Designing a minibinder against a BrnT family toxin

The target is a BrnT family toxin from Pseudomonadota.

Target sequence: MKIEFDPLKNAINFAKHGVYFTKASKLDWDAIVIYEDRRIDYSEARYIGYAPLNIRLYYVIFTVRHDAYRIISLRKANDRELERYEKTVKTVH

Starting binder sequence: MPKKAKKLKELKEKYVKKFKEDPSEKTFEEFYKEMIKIMADESEELSEEQEKEVAAVLKELLKEIGELLPDSFKEVRKEFGVDQ

In silico complex, binder last:
């Protein structure tokens, strides 16, 4: 799996959230919970994912390219998002 | 203060002046290239606290430059934190 991104958006995301997009390569993508982002009609599908790294949950917006995830936004999940994630994971397990 | 943060402050001062004089796509391309070069430099090892300092300096830089961008840059202005 490869990570792609626009360098300008990476800099902006770091300024806003303190997180570089390169951290997305370290997420546990096998544990991701995915929702399709239907807020805007995009030219290609965008996904909202919640995936752990160590003991912390991250929120990622991305699209899928041939053999890569193109990262649009990345930040730490808030407490409400973490609670929702844990309930979702418990229901499946 | 990390070198990266100092470079970003210097970049801000330079381009605030340049954008006030010429808020063109050419000025933005020059600004963008210099900013990315600074951000991509990983030669300096930074602590978590120093990374936060760099992020804060960058956030201020983007907002101040964004406020100088004309309506033709409306998507960039939004991304830079203007018109929130």
């Amino acid at each position: 799996m490869k990570i792609e991104f626009d360098p300008l958006k990476n800099a902006i995301n770091f300024a806003k959230h303190g997180v570089y997009f390169t951290k997305a390569s370290k997420l546990d993508w096998d544990a991701i919970v995915i929702y399709e982002d239907r807020r805007i009609d995009y030219s290609e599908a965008r996904y909202i994912g919640y995936a752990p790294l160590n003991i912390r949950l991250y929120y990622v917006i991305f699209t899928v390219r041939h053999d890569a995830y193109r990262i649009i936004s990345l930040r730490k999940a808030n407490d409400r998002e973490l609670e929702r994630y844990e309930k979702t994971v418990k229901t499946v397990h | 203060m990390p070198k990266k943060a100092k470079k970003l402050k210097e970049l801000k001062e330079k381009y605030v002046k340049k954008f006030k004089e010429d808020p063109s796509e050419k000025t933005f391309e020059e600004f963008y290239k210099e900013m990315i070069k600074i951000m991509a430099d990983e030669s300096e090892e930074l602590s978590e606290e120093q990374e936060k300092e760099v992020a804060a300096v960058l956030k201020e830089l983007l907002k101040e430059i964004g406020e100088l961008l004309p309506d033709s840059f409306k998507e960039v202005r939004k991304e830079f934190g203007v018109d929130q």

Every structure and outcome described here is a computer prediction, and none is a measurement.

The likely effect of p.Ala40Glu, in helix 2 of the binder, is that binding gets stronger. The starting design has no reliable placement on the target, whereas this variant settles into one. Glu40 itself makes no lasting contact, so the contacts do not explain the gain. The variant becomes the running best.

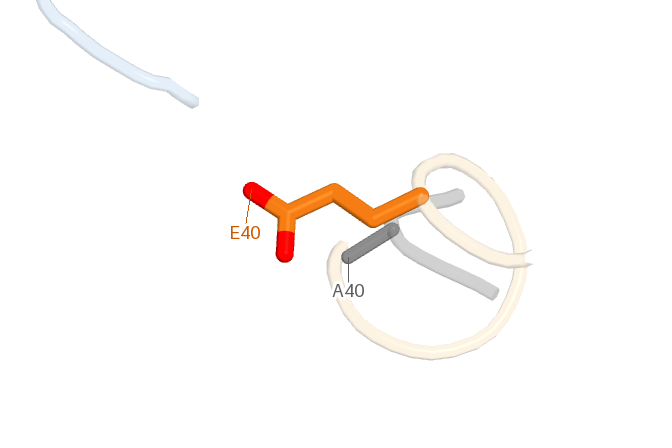
Close-up of p.Ala40Glu, with no target residue near enough to draw; in the close-ups, the old side chain is gray, the new one orange and the target's residues blue. Here and below, any dashes link polar atoms that lie close in one sampled model; the text goes by what most predictions agree on, which may be fewer bonds.

The p.Ala56Lys variant is expected to roughly keep the affinity of the running best. Position 56 lies in helix 3, and neither alanine nor lysine there engages the target consistently. The extra length and charge seem to have nothing to act on, and Ala56 stays.

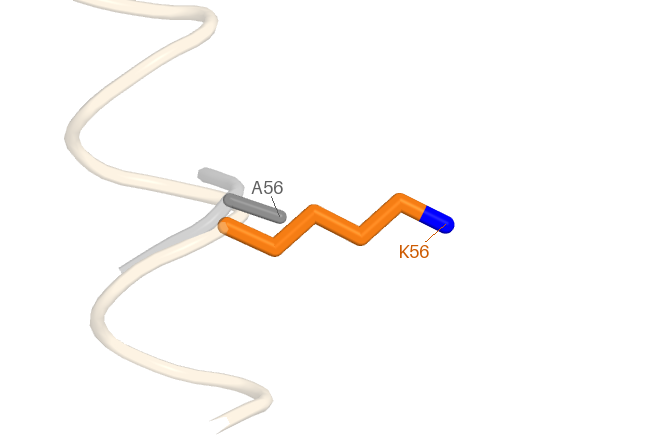
Close-up of p.Ala56Lys, with no target residue near enough to draw.

For p.Leu58Phe, predicted binding to the target is lower. Leu58, also in helix 3, rests against the target's Ala11 and Ala15, and with phenylalanine the binder has no dependable placement. Alanines let a neighbouring helix come close, and a rigid aromatic ring may fit that tight spacing less well than leucine does. Leu58 is kept.

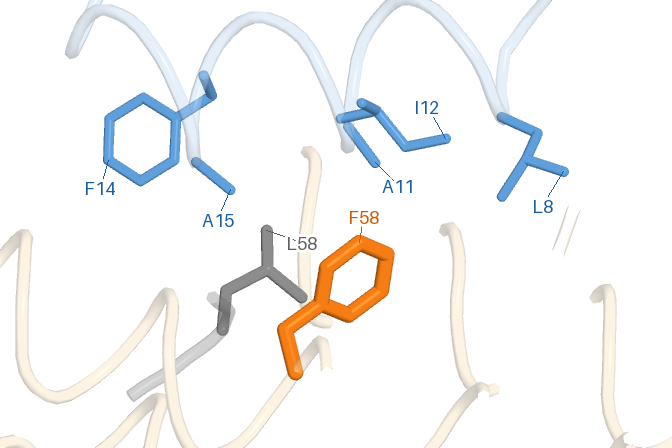
Close-up of p.Leu58Phe with target residues Leu8, Ala11, Ile12, Phe14 and Ala15.

Together, p.Lys52Glu and p.Ala55Arg in helix 3 of the binder strengthen predicted binding. Position 52 has no persistent contact before or after. Ala55 touches only the target's Phe14, but Arg55 lies along Phe14, Ala15 and Gly18 and hydrogen-bonds to the backbone of Phe14, Ala15 and Lys16. A target helix ends here, and the free carbonyl oxygens at the end of a helix are natural partners for arginine's positively charged tip. Elsewhere, the binder's Glu51 gains a hydrogen bond to the target's Tyr20, and the binder's Lys59 meets Ala15. Arginine is the tempting explanation, but this variant cannot separate the two mutations. Both enter the running best.

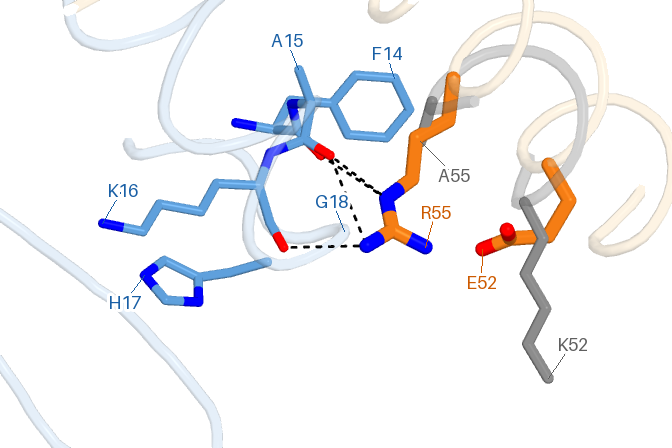
Close-up of p.Ala55Arg and p.Lys52Glu with target residues Phe14, Ala15, Lys16, His17 and Gly18.

The predicted consequence of p.Ile36Met is weakened binding. In helix 2, either side chain leans on the target's Pro7, but with methionine the hydrogen bond from the binder's Glu51 to Tyr20 disappears. Replacing a compact, branched side chain with a longer, flexible one may shift the binder enough to disturb a contact on another helix. Ile36 remains.

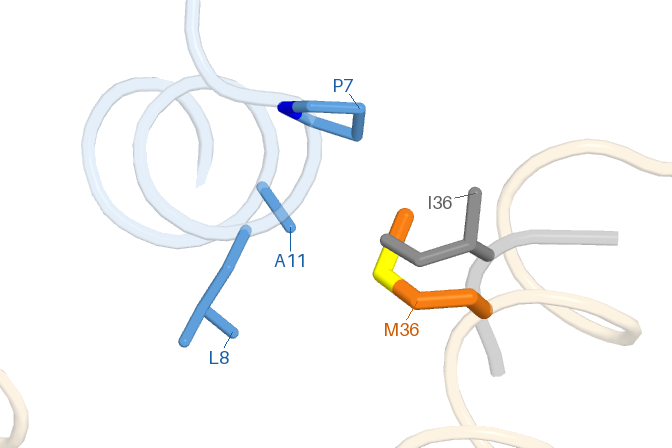
Close-up of p.Ile36Met with target residues Pro7, Leu8 and Ala11.

The likely effect of p.Arg55Tyr is that binding gets much weaker. Where Arg55 holds the target's backbone from Phe14 to Lys16, the tyrosine variant has no convincing bound arrangement. Tyrosine is large and can donate a hydrogen bond, but it is uncharged and probably cannot serve several carbonyls at once. This single mutation shows that the predicted interface depends on Arg55, which is retained.

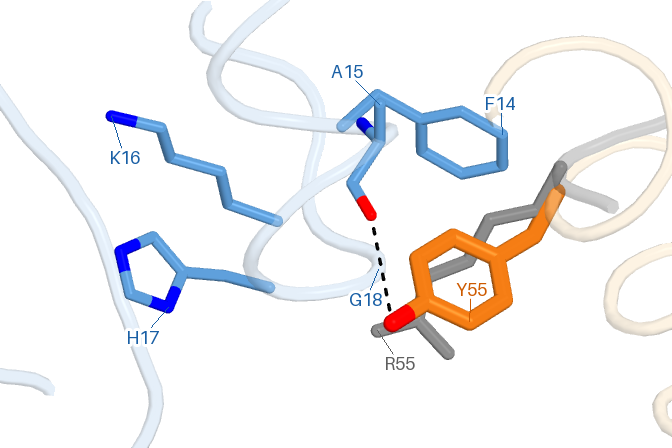
Close-up of p.Arg55Tyr with target residues Phe14, Ala15, Lys16, His17 and Gly18.

The variant combining p.Met39Gln and p.Glu40Ala, both in helix 2, is expected to lose affinity for the target. Met39 nestles against the target's Phe14 and Tyr20, whereas Gln39 offers only a hydrogen bond to Tyr20. The binder's Glu51 loses its own bond to that tyrosine, and its Val54 comes against Phe14. Glu40, which by now just grazes the target's Pro7, gives way to an alanine with no regular contact. A polar amide may cover aromatic rings less well than methionine, but the variant also undoes the earlier helpful mutation at position 40, so either could be responsible. Neither is adopted.

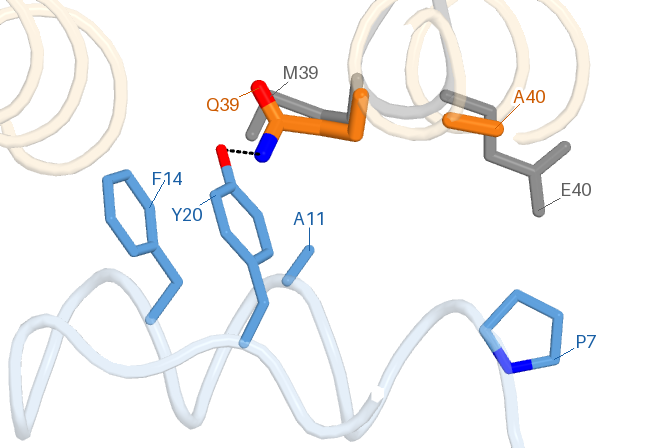
Close-up of p.Met39Gln and p.Glu40Ala with target residues Pro7, Ala11, Phe14 and Tyr20.

For p.Arg55Glu, computed binding to the target is far lower, and the binder no longer finds a reliable position. A charged glutamate cannot donate the hydrogen bonds that arginine makes to the target's backbone, and it would face the partial negative charge of the helix end. Like the tyrosine result, this suggests that the site favors a positively charged donor. Arg55 stays.

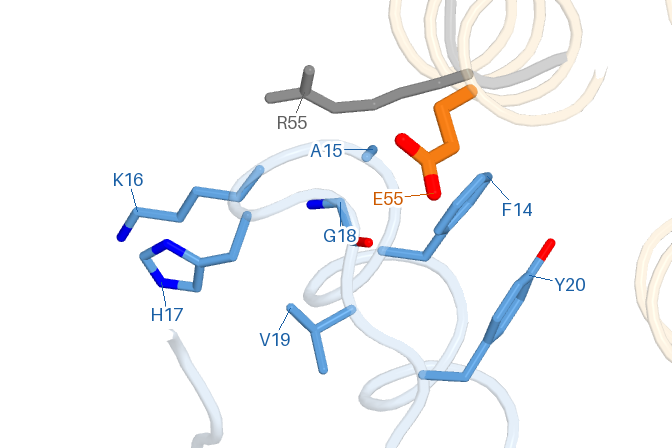
Close-up of p.Arg55Glu, laid onto the earlier design's pose, with target residues Phe14, Ala15, Lys16, His17, Gly18, Val19 and Tyr20.

In helix 2 of the binder, p.Tyr32Trp leaves predicted binding about as it is. Tryptophan lies against the target's Leu8 just as tyrosine does, while the binder's Phe80 loses touch with that leucine. The larger ring appears to bring no net benefit, and the running best is unchanged.

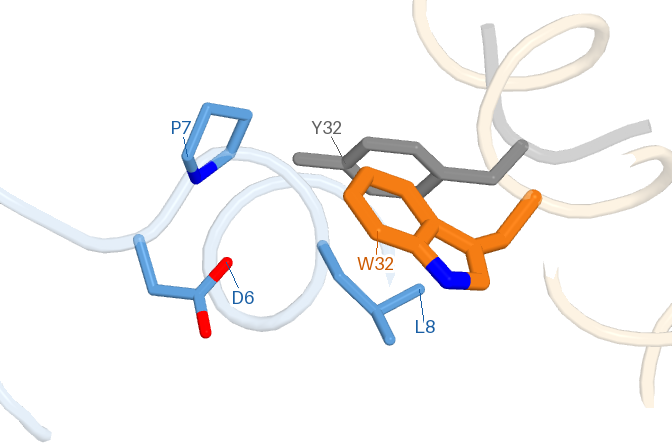
Close-up of p.Tyr32Trp with target residues Asp6, Pro7 and Leu8.

The predicted consequence of p.Lys59Leu with p.Leu62Val is greatly weakened binding. Both helix 3 positions keep their partners on the target, Ala15 for position 59 and Ile12 for position 62, but the bond between the binder's Glu51 and Tyr20 is lost. Valine is shorter than leucine and less suited to a helix, and leucine at 59 removes a charge, so either might alter how the helix sits. The contacts do not account for so large a drop, and both mutations are set aside.

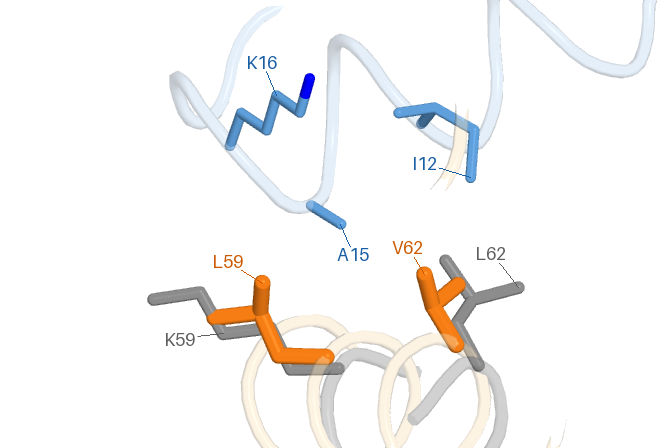
Close-up of p.Lys59Leu and p.Leu62Val with target residues Ile12, Ala15 and Lys16.

The likely effect of p.Leu58Ala together with p.Glu79Tyr is that binding gets much weaker. In the running best, Leu58 covers the target's Ala11 and Ala15, while Glu79 in helix 4 lies against the target's Lys9 and Ile12 and forms a salt bridge with Lys9. The variant cannot be placed on the target with confidence. Alanine probably leaves a gap, and tyrosine cannot supply the negative charge, though the share of each in the loss is unknown. Neither is carried forward.

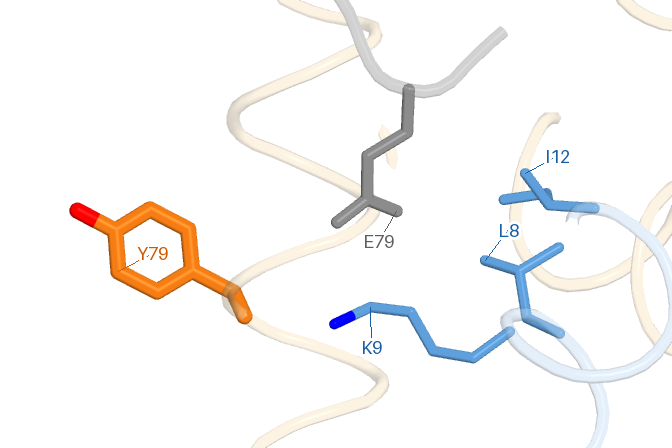
Close-up of p.Glu79Tyr, with the variant laid onto the earlier design's pose, showing target residues Leu8, Lys9 and Ile12.

The p.Glu40Tyr variant is expected to lose affinity for the target. Glu40 only brushes the target's Pro7, whereas Tyr40 presses against Phe5 and Pro7 and hydrogen-bonds to Asn10. Meanwhile the binder's Glu79 slips off Ile12. The new contacts may draw the binder out of a better seat, and more contact at one position need not improve the whole interface. Glutamate, which fares better here than either alanine or tyrosine, is kept.

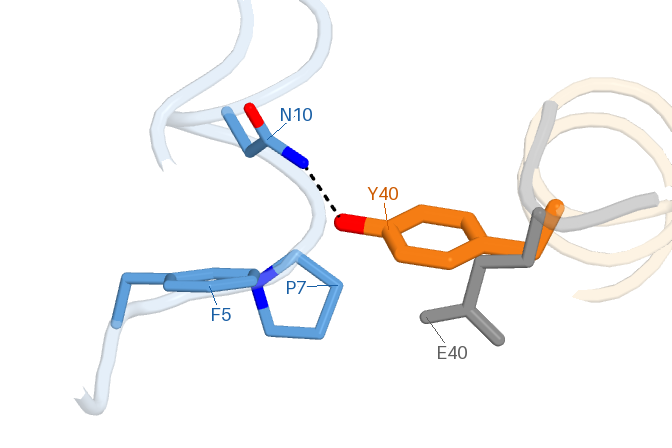
Close-up of p.Glu40Tyr with target residues Phe5, Pro7 and Asn10.

For p.Tyr32Met, predicted binding to the target is essentially steady. Methionine maintains the contact with the target's Leu8, and the binder's Ile36 now reaches that leucine while its Phe80 lets go. One hydrophobic contact seems to be traded for another, and position 32 apparently needs no aromatic ring. The running best keeps its tyrosine.

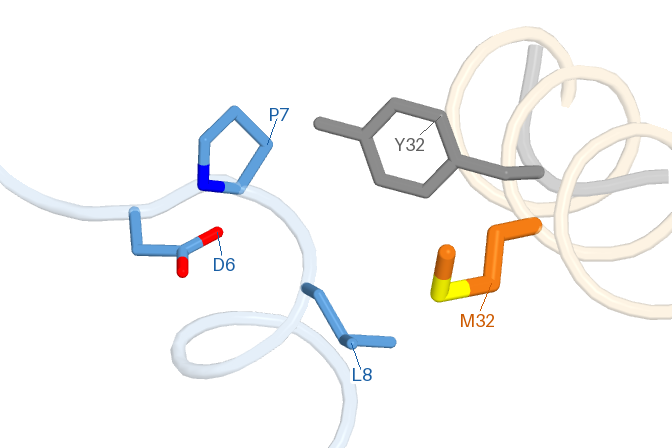
Close-up of p.Tyr32Met with target residues Asp6, Pro7 and Leu8.

In the binder, p.Glu79Lys sharply weakens predicted binding. The salt bridge to the target's Lys9 and the contact with Ile12 give way to a positive charge close beside Lys9. Attraction presumably turns into repulsion, and since this mutation comes alone, the loss can be assigned to position 79. Glu79 is retained.

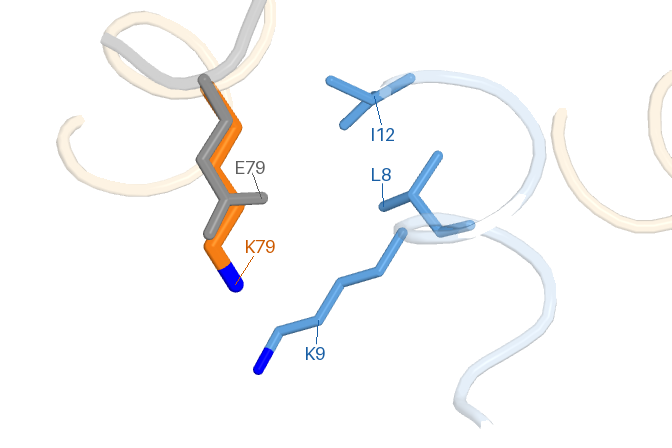
Close-up of p.Glu79Lys with target residues Leu8, Lys9 and Ile12.

The predicted consequence of p.Tyr32Phe with p.Arg55Gly is severely weakened binding, with no trustworthy placement of the binder. Phenylalanine removes only a hydroxyl from the ring that meets the target's Leu8. Glycine removes the whole side chain that grips the target's helix end, and it also tends to loosen helices. The earlier variants at both positions make glycine the likelier cause, although this pair cannot establish it. Both are dropped.

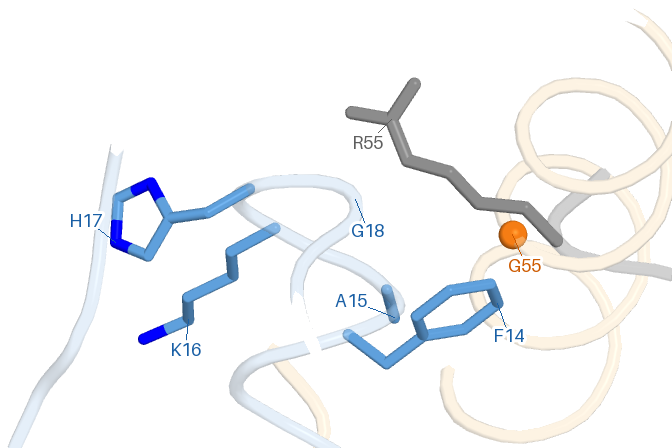
Close-up of p.Arg55Gly with target residues Phe14, Ala15, Lys16, His17 and Gly18.

The likely effect of p.Ile36Asn combined with p.Arg55Lys is that binding gets much weaker. Again no reliable complex emerges. Asparagine puts a polar group where isoleucine meets the target's nonpolar Pro7. Lysine keeps the charge at 55 but lacks arginine's broad, flat array of hydrogen-bond donors. Either could be costly, so whether lysine alone could stand in for arginine remains open. The running best is unchanged.

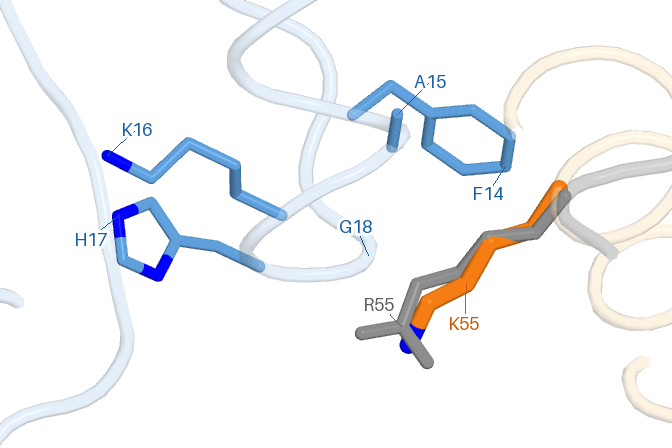
Close-up of p.Arg55Lys with target residues Phe14, Ala15, Lys16, His17 and Gly18.

The p.Tyr32Lys variant is expected to gain a great deal of affinity for the target. Lysine still lies against the target's Leu8, as its hydrocarbon stem allows. The binder's Ile36 also reaches Leu8, as it does with Met32, but this time Phe80 keeps its hold too. This fuller enclosure of Leu8 may be what sets lysine apart from methionine and tryptophan. The positive charge might also suit the target's nearby Asp6, though no salt bridge is seen. This variant becomes the running best.

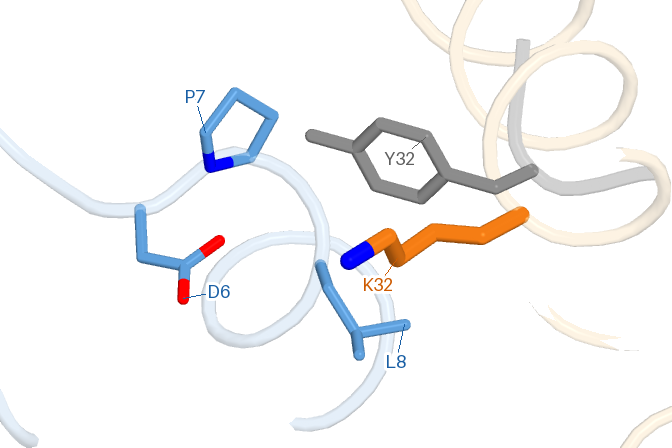
Close-up of p.Tyr32Lys with target residues Asp6, Pro7 and Leu8.

For p.Glu79Asp, computed binding to the target is about level. The shorter aspartate preserves both the salt bridge with the target's Lys9 and the contact with Ile12. Set beside the lysine variant, this suggests that negative charge matters more here than exact length. Glu79 stays.

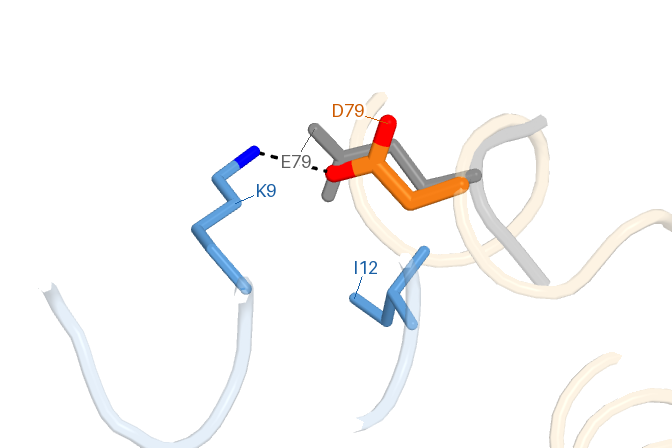
Close-up of p.Glu79Asp with target residues Lys9 and Ile12.

The best design overall carries p.Tyr32Lys, p.Ala40Glu, p.Lys52Glu and p.Ala55Arg. It has a confidently modelled interface and is predicted to bind far better than the starting design.

Final binder sequence: MPKKAKKLKELKEKYVKKFKEDPSEKTFEEFKKEMIKIMEDESEELSEEQEEEVRAVLKELLKEIGELLPDSFKEVRKEFGVDQ

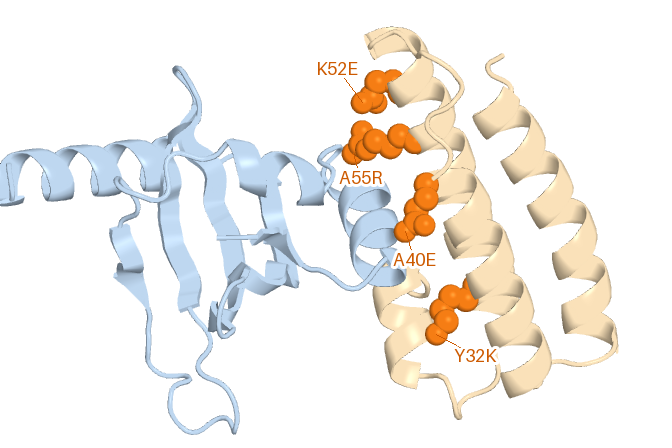
The whole final complex, with the target in pale blue, the binder in pale orange and the side chains that differ from the start as orange spheres.

The predictions favor a binder that covers the target's helix from Pro7 to His17 and the following loop at Gly18 and Tyr20, with a charged residue toward each end. Arginine at binder position 55 caps the backbone at the helix end, and an acidic residue at 79, glutamate or aspartate, pairs with the target's Lys9. The binder's Glu51 hydrogen-bonds to Tyr20, and every variant that sheds this bond while staying docked is predicted to bind less well.

The rest of the modelled interface is largely nonpolar. The binder's Leu58 fits over the target's Ala11 and Ala15, Lys59 borders Ala15, Leu62 meets Ile12, and Met39 covers Phe14 and Tyr20. The binder's Lys32, Ile36 and Phe80 surround the target's Leu8, with Ile36 also on Pro7 and Phe80 on Ile12. Glutamate is favored at 40 for reasons the contacts do not reveal.

The predictions argue against replacing Arg55, putting a positive charge at 79, introducing an aromatic ring at 58 or 40, or using methionine at 36. Polar residues at 36 and 39, smaller ones at 58 and 62, and leucine at 59 also look unfavorable, though each is tested only alongside another mutation.